User: The target is a type II toxin-antitoxin system RelE/ParE family toxin from unclassified Elusimicrobiota.

Target sequence: MNITIYFYPYKTDGYVKEHLEKLRLNPQRKAVWSRLAQDIAILQAEGLRSGQIDIKPLGGIHGGLWELRRKFDKINYRIYFVIHKGIFWLIHYLEKKSQTIPKNDANLLKKRSKEAINL

Starting minibinder: MEEERERLKERIEEAKRAYDELLIILEYFEEAGDDNDPEDKRRREKIMRKLKRRVKRAKRRYERAKREQ

Folding the sequences together gives this model.
């Protein structure tokens, strides 16, 4: 299955990539960067039916918001993506400290989902 | 008309975008380490071959779009 993954927004490195670069350039955190990089590569290669990565739909009637989940060294990492017209837009990165998404992050998810869908 | 030129330019840019973004994922995966588990190495090799094939196809699509425009 052939999918297209974009780092949102296009004209920059992208919000998710900026966070991934911070991890990559910090020697103490490069191990989790490696796991997240592999998770993204597997998503690209195998899509939503992969049994090798932990992805979940977050619901909603618009049907497009998903999260990629990675637990590493007791920290819960999340990469959020929205699917629109066959494109998987990586829109938000979060190191989750509780069961609920903080309000500011939820607002960014809404804003960026709407922006990506209108591209 | 400039409208048709603009559409053709957009198609070239879209093909370039698709190639560039896929290349980022490949380059990230190439730098990402593996562990020493032989089964993980086989899985990594499978993913690597798929990514490289898709990058090559995306590059050819971009080059074709430039030639045809």
């Amino acid at each position: 299955m052939n999918i297209t993954i974009y780092f949102y927004p296009y004209k920059t490195d992208g919000y998710v990539k900026e966070h991934l670069e911070k991890l990559r350039l910090n020697p103490q955190r490069k191990a989790v960067w490696s796991r997240l990089a592999q998770d993204i590569a597997i998503l690209q290669a195998e899509g939503l039916r992969s049994g090798q990565i932990d992805i979940k739909p977050l619901g909603g009637i618009h049907g497009g918001l998903w999260e990629l989940r990675r637990k590493f060294d007791k920290i819960n990492y999340r990469i959020y993506f929205v699917i629109h017209k066959g494109i998987f837009w990586l829109i938000h990165y979060l190191e989750k400290k509780s069961q609920t998404i903080p309000k500011n992050d939820a607002n960014l998810l809404k804003k960026r989902s709407k922006e990506a869908i209108n591209l | 008309m400039e409208e048709e030129r603009e559409r053709l330019k957009e198609r070239i840019e879209e093909a370039k975008r698709a190639y560039d973004e896929l290349l980022i994922i490949l380059e990230y995966f190439e730098e990402a380490g593996d562990d020493n588990d032989p089964e993980d190495k086989r899985r990594r090799e499978k993913i690597m071959r798929k990514l490289k094939r898709r990058v090559k196809r995306a590059k050819r699509r971009y080059e074709r779009a430039k030639r045809e425009q």

Expert: All structures and binding outcomes here are computed predictions, not measurements.

User: Might the candidate with I25->L and L51->M be expected to bind more poorly than the starting design?

Expert: Yes, far poorer binding is expected. In binder helix 1, I25 rests against target I5, F7, I40 and A41, whereas leucine meets F7 and T12. In helix 2, M51 only grazes target Q44 and loses A41. The pose shifts, suggesting that shape matters here as well as hydrophobicity.

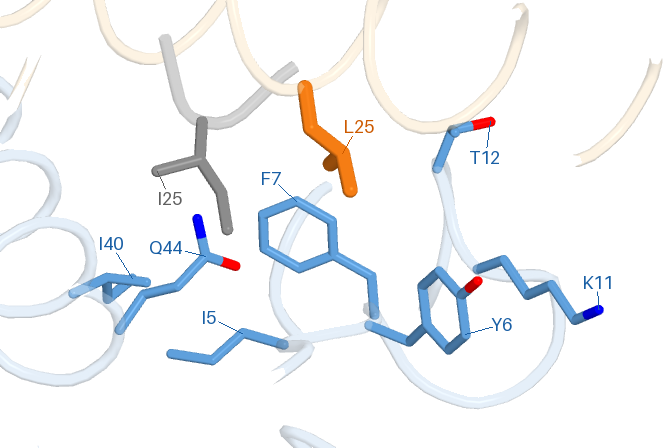
I25->L near target I5, F7 and I40, with the old side chain gray, the new one orange and target residues blue. The close-ups each come from a single predicted structure, whose polar contacts are dashed; a bond that most other predictions lack is treated as absent in the text.

User: Would E21->Y with K50->R be a step backward?

Expert: Yes, predicted binding worsens sharply. Binder E21, in helix 1, hydrogen-bonds to the target's F7 backbone, and K50, in helix 2, lies against target A45. The candidate cannot be placed reliably, so its contacts offer no explanation.

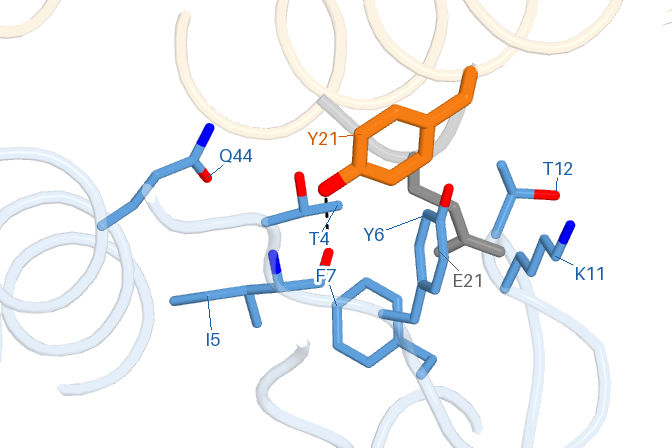
E21->Y near target Y6, F7 and K11.

User: How does E14->R with R57->F fare against the working design?

Expert: About equally, by prediction. Position 14 in helix 1 skims target Y6 either way, and position 57 in helix 2 gives up only a faint touch on target N2. The starting sequence remains the working design.

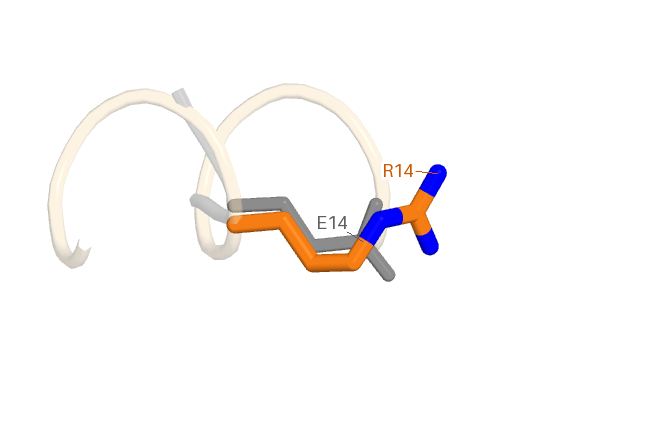
E14->R, with no target residue near enough to draw.

User: Might A18->P with I24->Y bind more poorly?

Expert: Yes, much poorer binding is expected. Binder Y24 meets target F7 and K17 as isoleucine does, and position 18 stays marginal, but binder E31 loses packing against target R24 and K30. Proline lacks a backbone amide hydrogen and may distort helix 1, though its effect is not isolated.

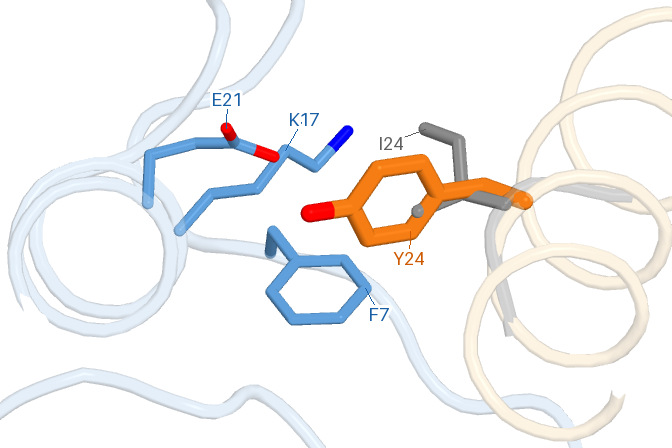
I24->Y beside target F7, K17 and E21.

User: Would I47->K with R61->Y set the binder back?

Expert: Yes, modelled binding falls steeply, with no dependable pose. Both sit in helix 2, where R61 has no lasting target contact but I47 nestles against target A41, I42, A45 and E46. A charge probably suits that largely nonpolar patch badly.

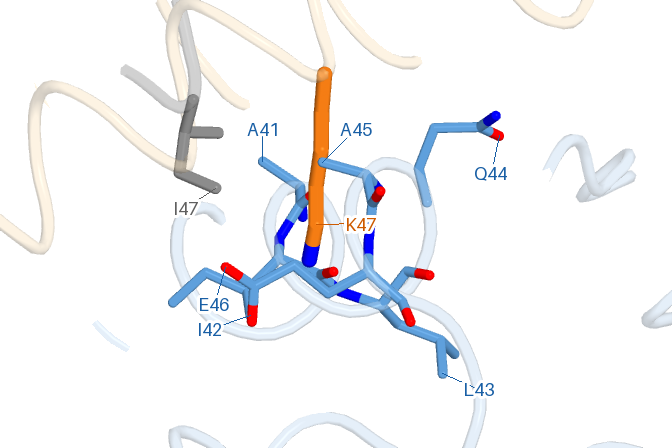
I47->K overlaid on the earlier pose, near target A41, I42 and A45.

User: How does the candidate with K52->R and R54->Q compare?

Expert: It is predicted to fare better and becomes the working design. In helix 2, Q54 keeps arginine's hydrogen bonds to the backbone of target Q44 and A45, drops the one to M1, and adds packing and a hydrogen bond with the Q44 side chain. Binder K50 also gains a salt bridge to target E46. Position 52 has no stable target contact either way, so the shorter, neutral glutamine is the likelier contributor, though unproven.

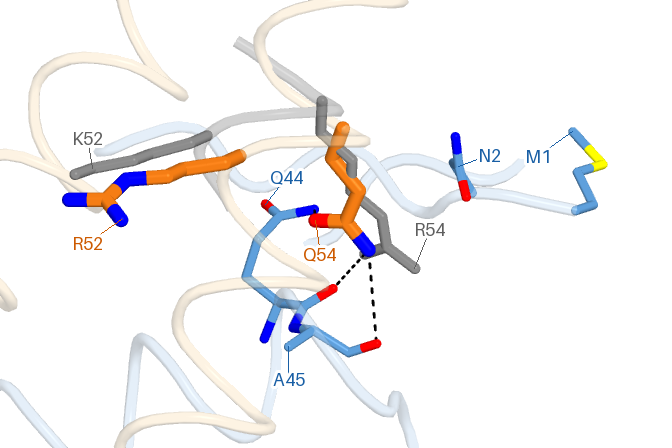
R54->Q and K52->R, with target M1, N2, Q44 and A45.

User: Might L22->R with F29->T weaken binding?

Expert: Yes, a large loss is expected. In helix 1, R22 trades leucine's packing on target Q44 for hydrogen bonds to target I3 and T4. Binder T29 keeps target A41 but loses the ring's contact with Q38. The new polar bonds apparently cannot repay the lost packing.

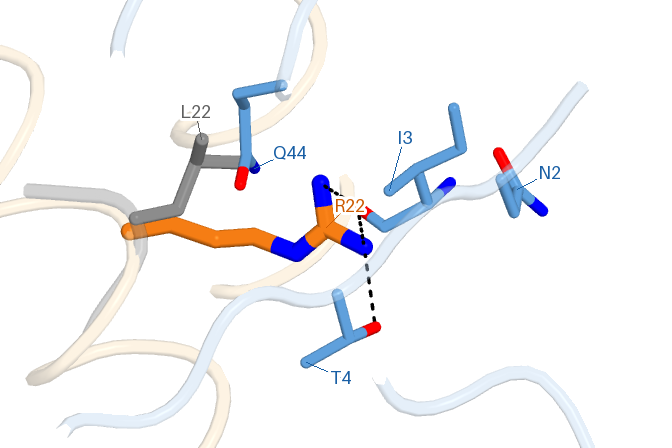
L22->R near target I3, T4 and Q44.

User: Would R17->K with Y28->S be a step backward?

Expert: No, the prediction is more like standing still, and neither helix 1 substitution is kept. Binder K17 retains target Y6 and Y10, adding a hydrogen bond to the Y10 backbone. Binder Y28 spans target K17, L20, E21, W33 and A37, while serine merely brushes the last two. The contacts do not explain why losing so much is tolerated.

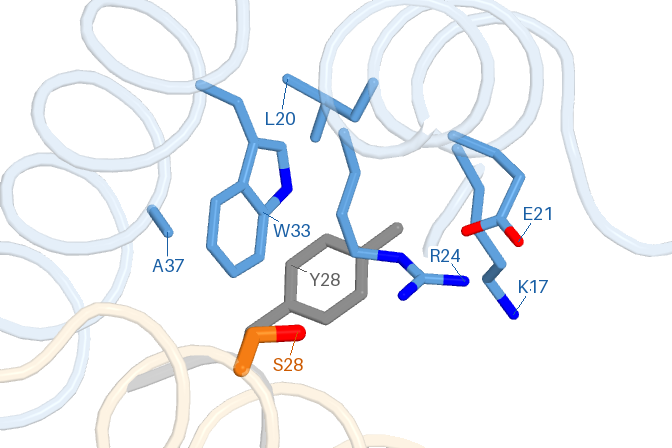
Y28->S near target L20, E21, W33 and A37.

User: How does R17->K fare when paired with Q54->K?

Expert: It is predicted to fare worse. Binder K17 still lies against target Y6 and Y10. Binder K54 touches target Q44 and A45 but makes none of glutamine's hydrogen bonds, which is plausibly the cost.

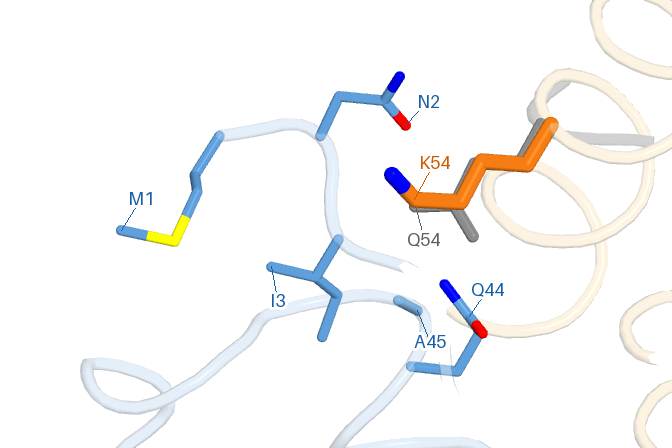
Q54->K beside target N2, Q44 and A45.

User: Might E21->L with I24->V bind more poorly?

Expert: Yes, poorer binding is expected. Binder L21 spreads over target I5, Y6, F7 and T12 but loses the hydrogen bond to the F7 backbone. The smaller V24 hardly reaches target F7 and K17, and binder R17 leaves target Y6 and Y10 to sit near the like-charged K11. Thinner packing and repulsion may both contribute.

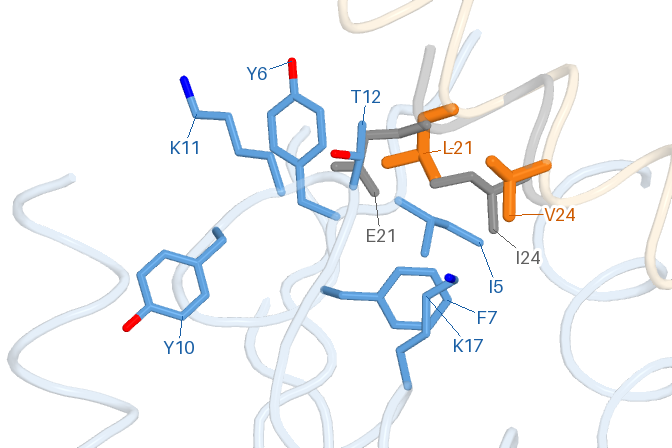
E21->L and I24->V near target Y6, F7, K11 and K17.

User: Would Y28->N with K50->I be a setback?

Expert: Yes, a large predicted one, with no trustworthy pose. The pair removes the binder's broad tyrosine contact and its K50 salt bridge to target E46. Since serine at 28 is tolerated alongside K17, losing the ring is not a sufficient explanation.

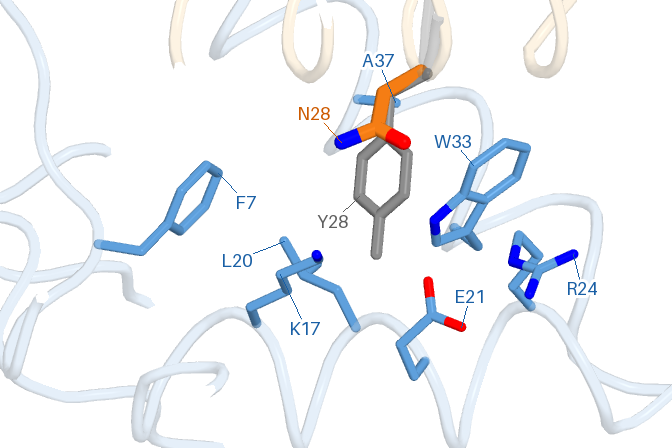
Y28->N overlaid on the earlier pose, near target L20, E21 and W33.

User: How does F29->N with I47->H compare with the working design?

Expert: Far worse in the prediction, and its placement is uncertain. Binder F29 covers target Q38 and A41, while I47 reaches A41 and its neighbors from the other helix. More polar side chains probably undermine this shared hydrophobic contact.

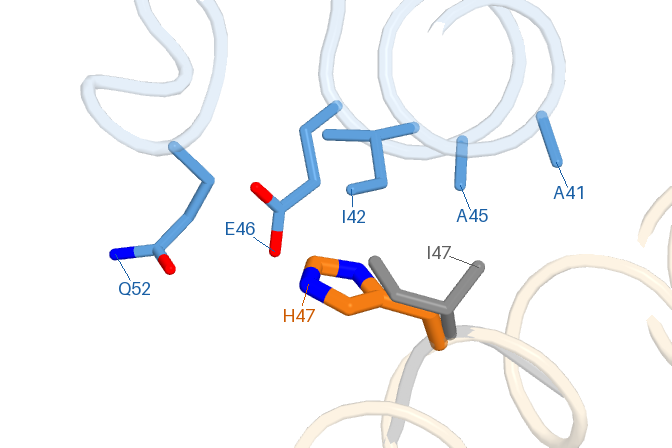
I47->H overlaid on the earlier pose, near target A41, I42 and E46.

User: Might D20->E with Y28->Q bind less well?

Expert: Yes, far weaker binding is expected. Binder D20, in helix 1, has no persistent target contact, while Y28 packs widely and hydrogen-bonds to target E21. Both candidates with an amide at 28 do badly, but each carries another substitution and lacks a reliable pose, so the cause stays open.

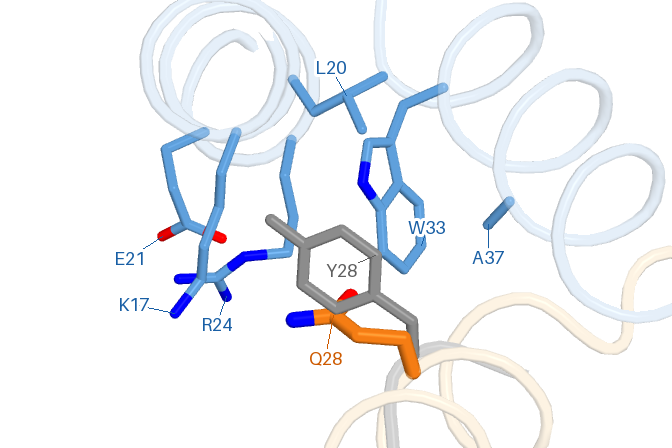
Y28->Q overlaid on the earlier pose, near target E21, W33 and A37.

User: Would R17->S with E21->L be a step backward?

Expert: No, predicted binding holds level, and the working design stays. Binder S17 keeps target Y6 but loses Y10, and L21 again exchanges a hydrogen bond for packing around target I5 and F7. Leucine is thus tolerable here, hinting that its earlier loss involves binder V24 or the charge on R17.

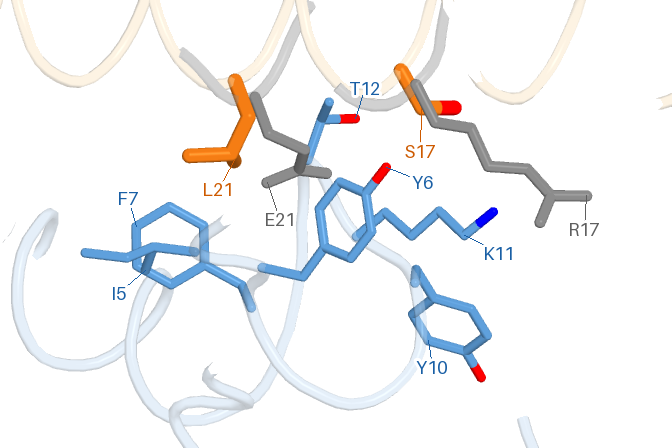
E21->L and R17->S near target I5, Y6, F7 and Y10.

User: How does R17->L with Q54->V fare?

Expert: Much worse, as modelled, with no clear pose. Valine's side chain cannot reproduce glutamine's hydrogen bonds to target Q44 and A45, and it is less suited to a helix. Replacing binder R17, which lies on target Y6 and Y10, may also matter.

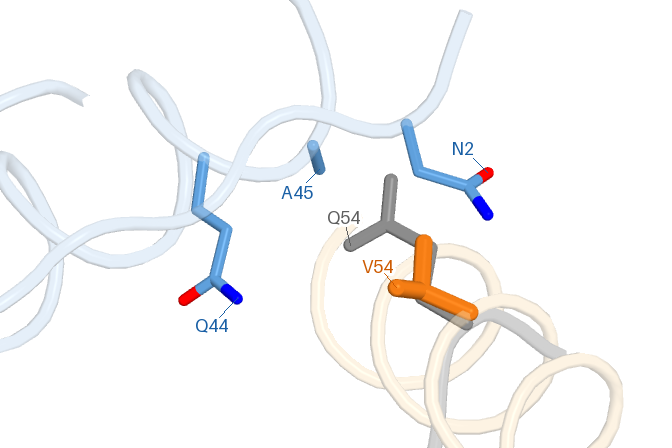
Q54->V beside target N2, Q44 and A45.

User: Might E21->T with I24->W bind more poorly?

Expert: No, it is expected to bind better, and both substitutions join the working design. Binder W24 keeps target F7 and K17, extends to L20 and hydrogen-bonds to target E21, as its broad ring and NH group allow. Binder T21 sits on target Y6 and F7 without glutamate's hydrogen bond. Binder E14 gains bonds to target Y6 and K11, although binder I25 loses some packing. Tryptophan's reach may help, but the gain belongs to the pair.

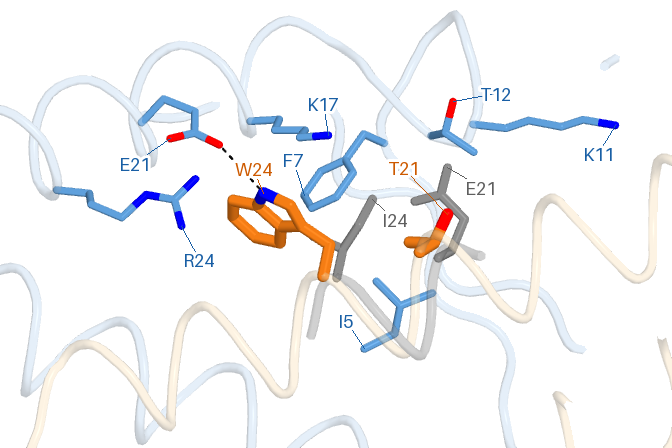
E21->T and I24->W near target F7, K17 and E21.

User: Would T21->I with W24->P set the binder back?

Expert: Yes, computed binding worsens greatly, and no credible pose emerges. Proline removes the ring lying across target F7, K17, L20 and E21 and probably disrupts helix 1. The effect of isoleucine, replacing threonine beside target Y6 and F7, cannot be separated out.

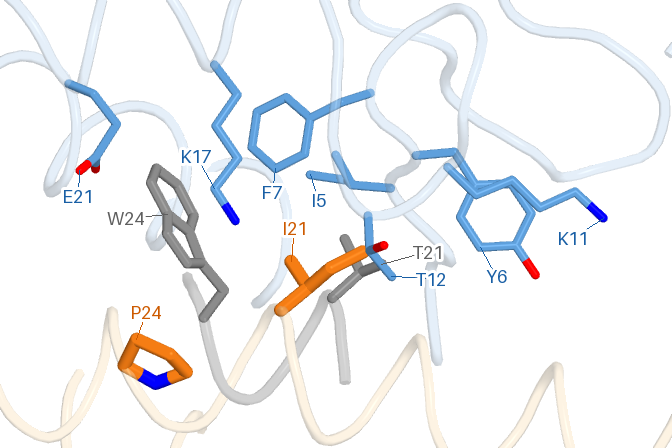
T21->I and W24->P near target Y6, F7, K17 and E21.

User: How does N36->D with E39->L compare?

Expert: It is predicted to fare about equally and is not kept. Binder positions 36, in the loop, and 39, in helix 2, make no lasting target contact before or after, which likely explains the tolerance.

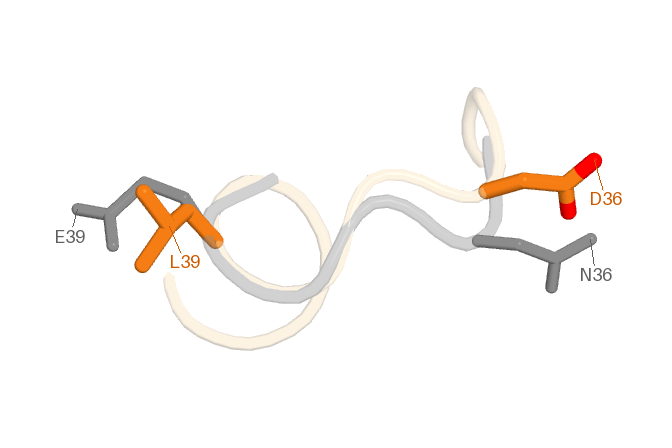
E39->L and N36->D, with no target residue near enough to draw.

User: Might K46->R with R61->G bind more poorly?

Expert: No, similar binding is expected, so the working design stands. In helix 2, either positive side chain at 46 forms a salt bridge with target E46, and G61 loses only a glancing contact with target M1.

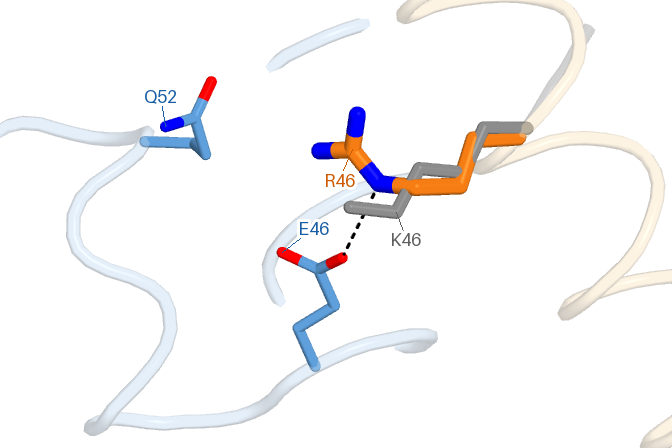
K46->R beside target E46 and Q52.

User: Which design is best overall, and what does this target want from a binder?

Expert: The best carries E21->T, I24->W, K52->R and R54->Q. It is predicted to bind better than the start, with a confidently modelled interface.

Final sequence: MEEERERLKERIEEAKRAYDTLLWILEYFEEAGDDNDPEDKRRREKIMRKLRRQVKRAKRRYERAKREQ

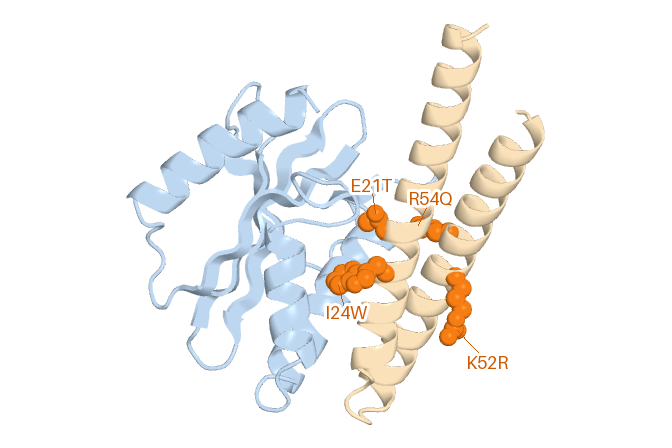
The final complex, with the target pale blue, the binder pale orange and side chains that differ from the start as orange spheres.

The predictions favor hydrophobic side chains at binder I25, F29, I47 and L51, covering the target helix from A37 to A45, with binder L22 against target Q44. They favor a large aromatic hydrogen-bond donor at binder 24, paired with a compact threonine at 21 over target Y6 and F7. Glutamine at binder 54 supplies hydrogen bonds to target Q44 and A45, and positive charges at binder 46 and 50 complement target E46. Binder Y28 packs broadly around target W33, although serine is tolerated in one pairing.

The predictions disfavor proline within helix 1, polar replacements at binder 29 and 47, reshaping 25 and 51 together, and lysine or valine at 54. Peripheral binder positions such as 36 and 39 appear freer to vary. Because every candidate pairs two substitutions, these single-position preferences remain inferences.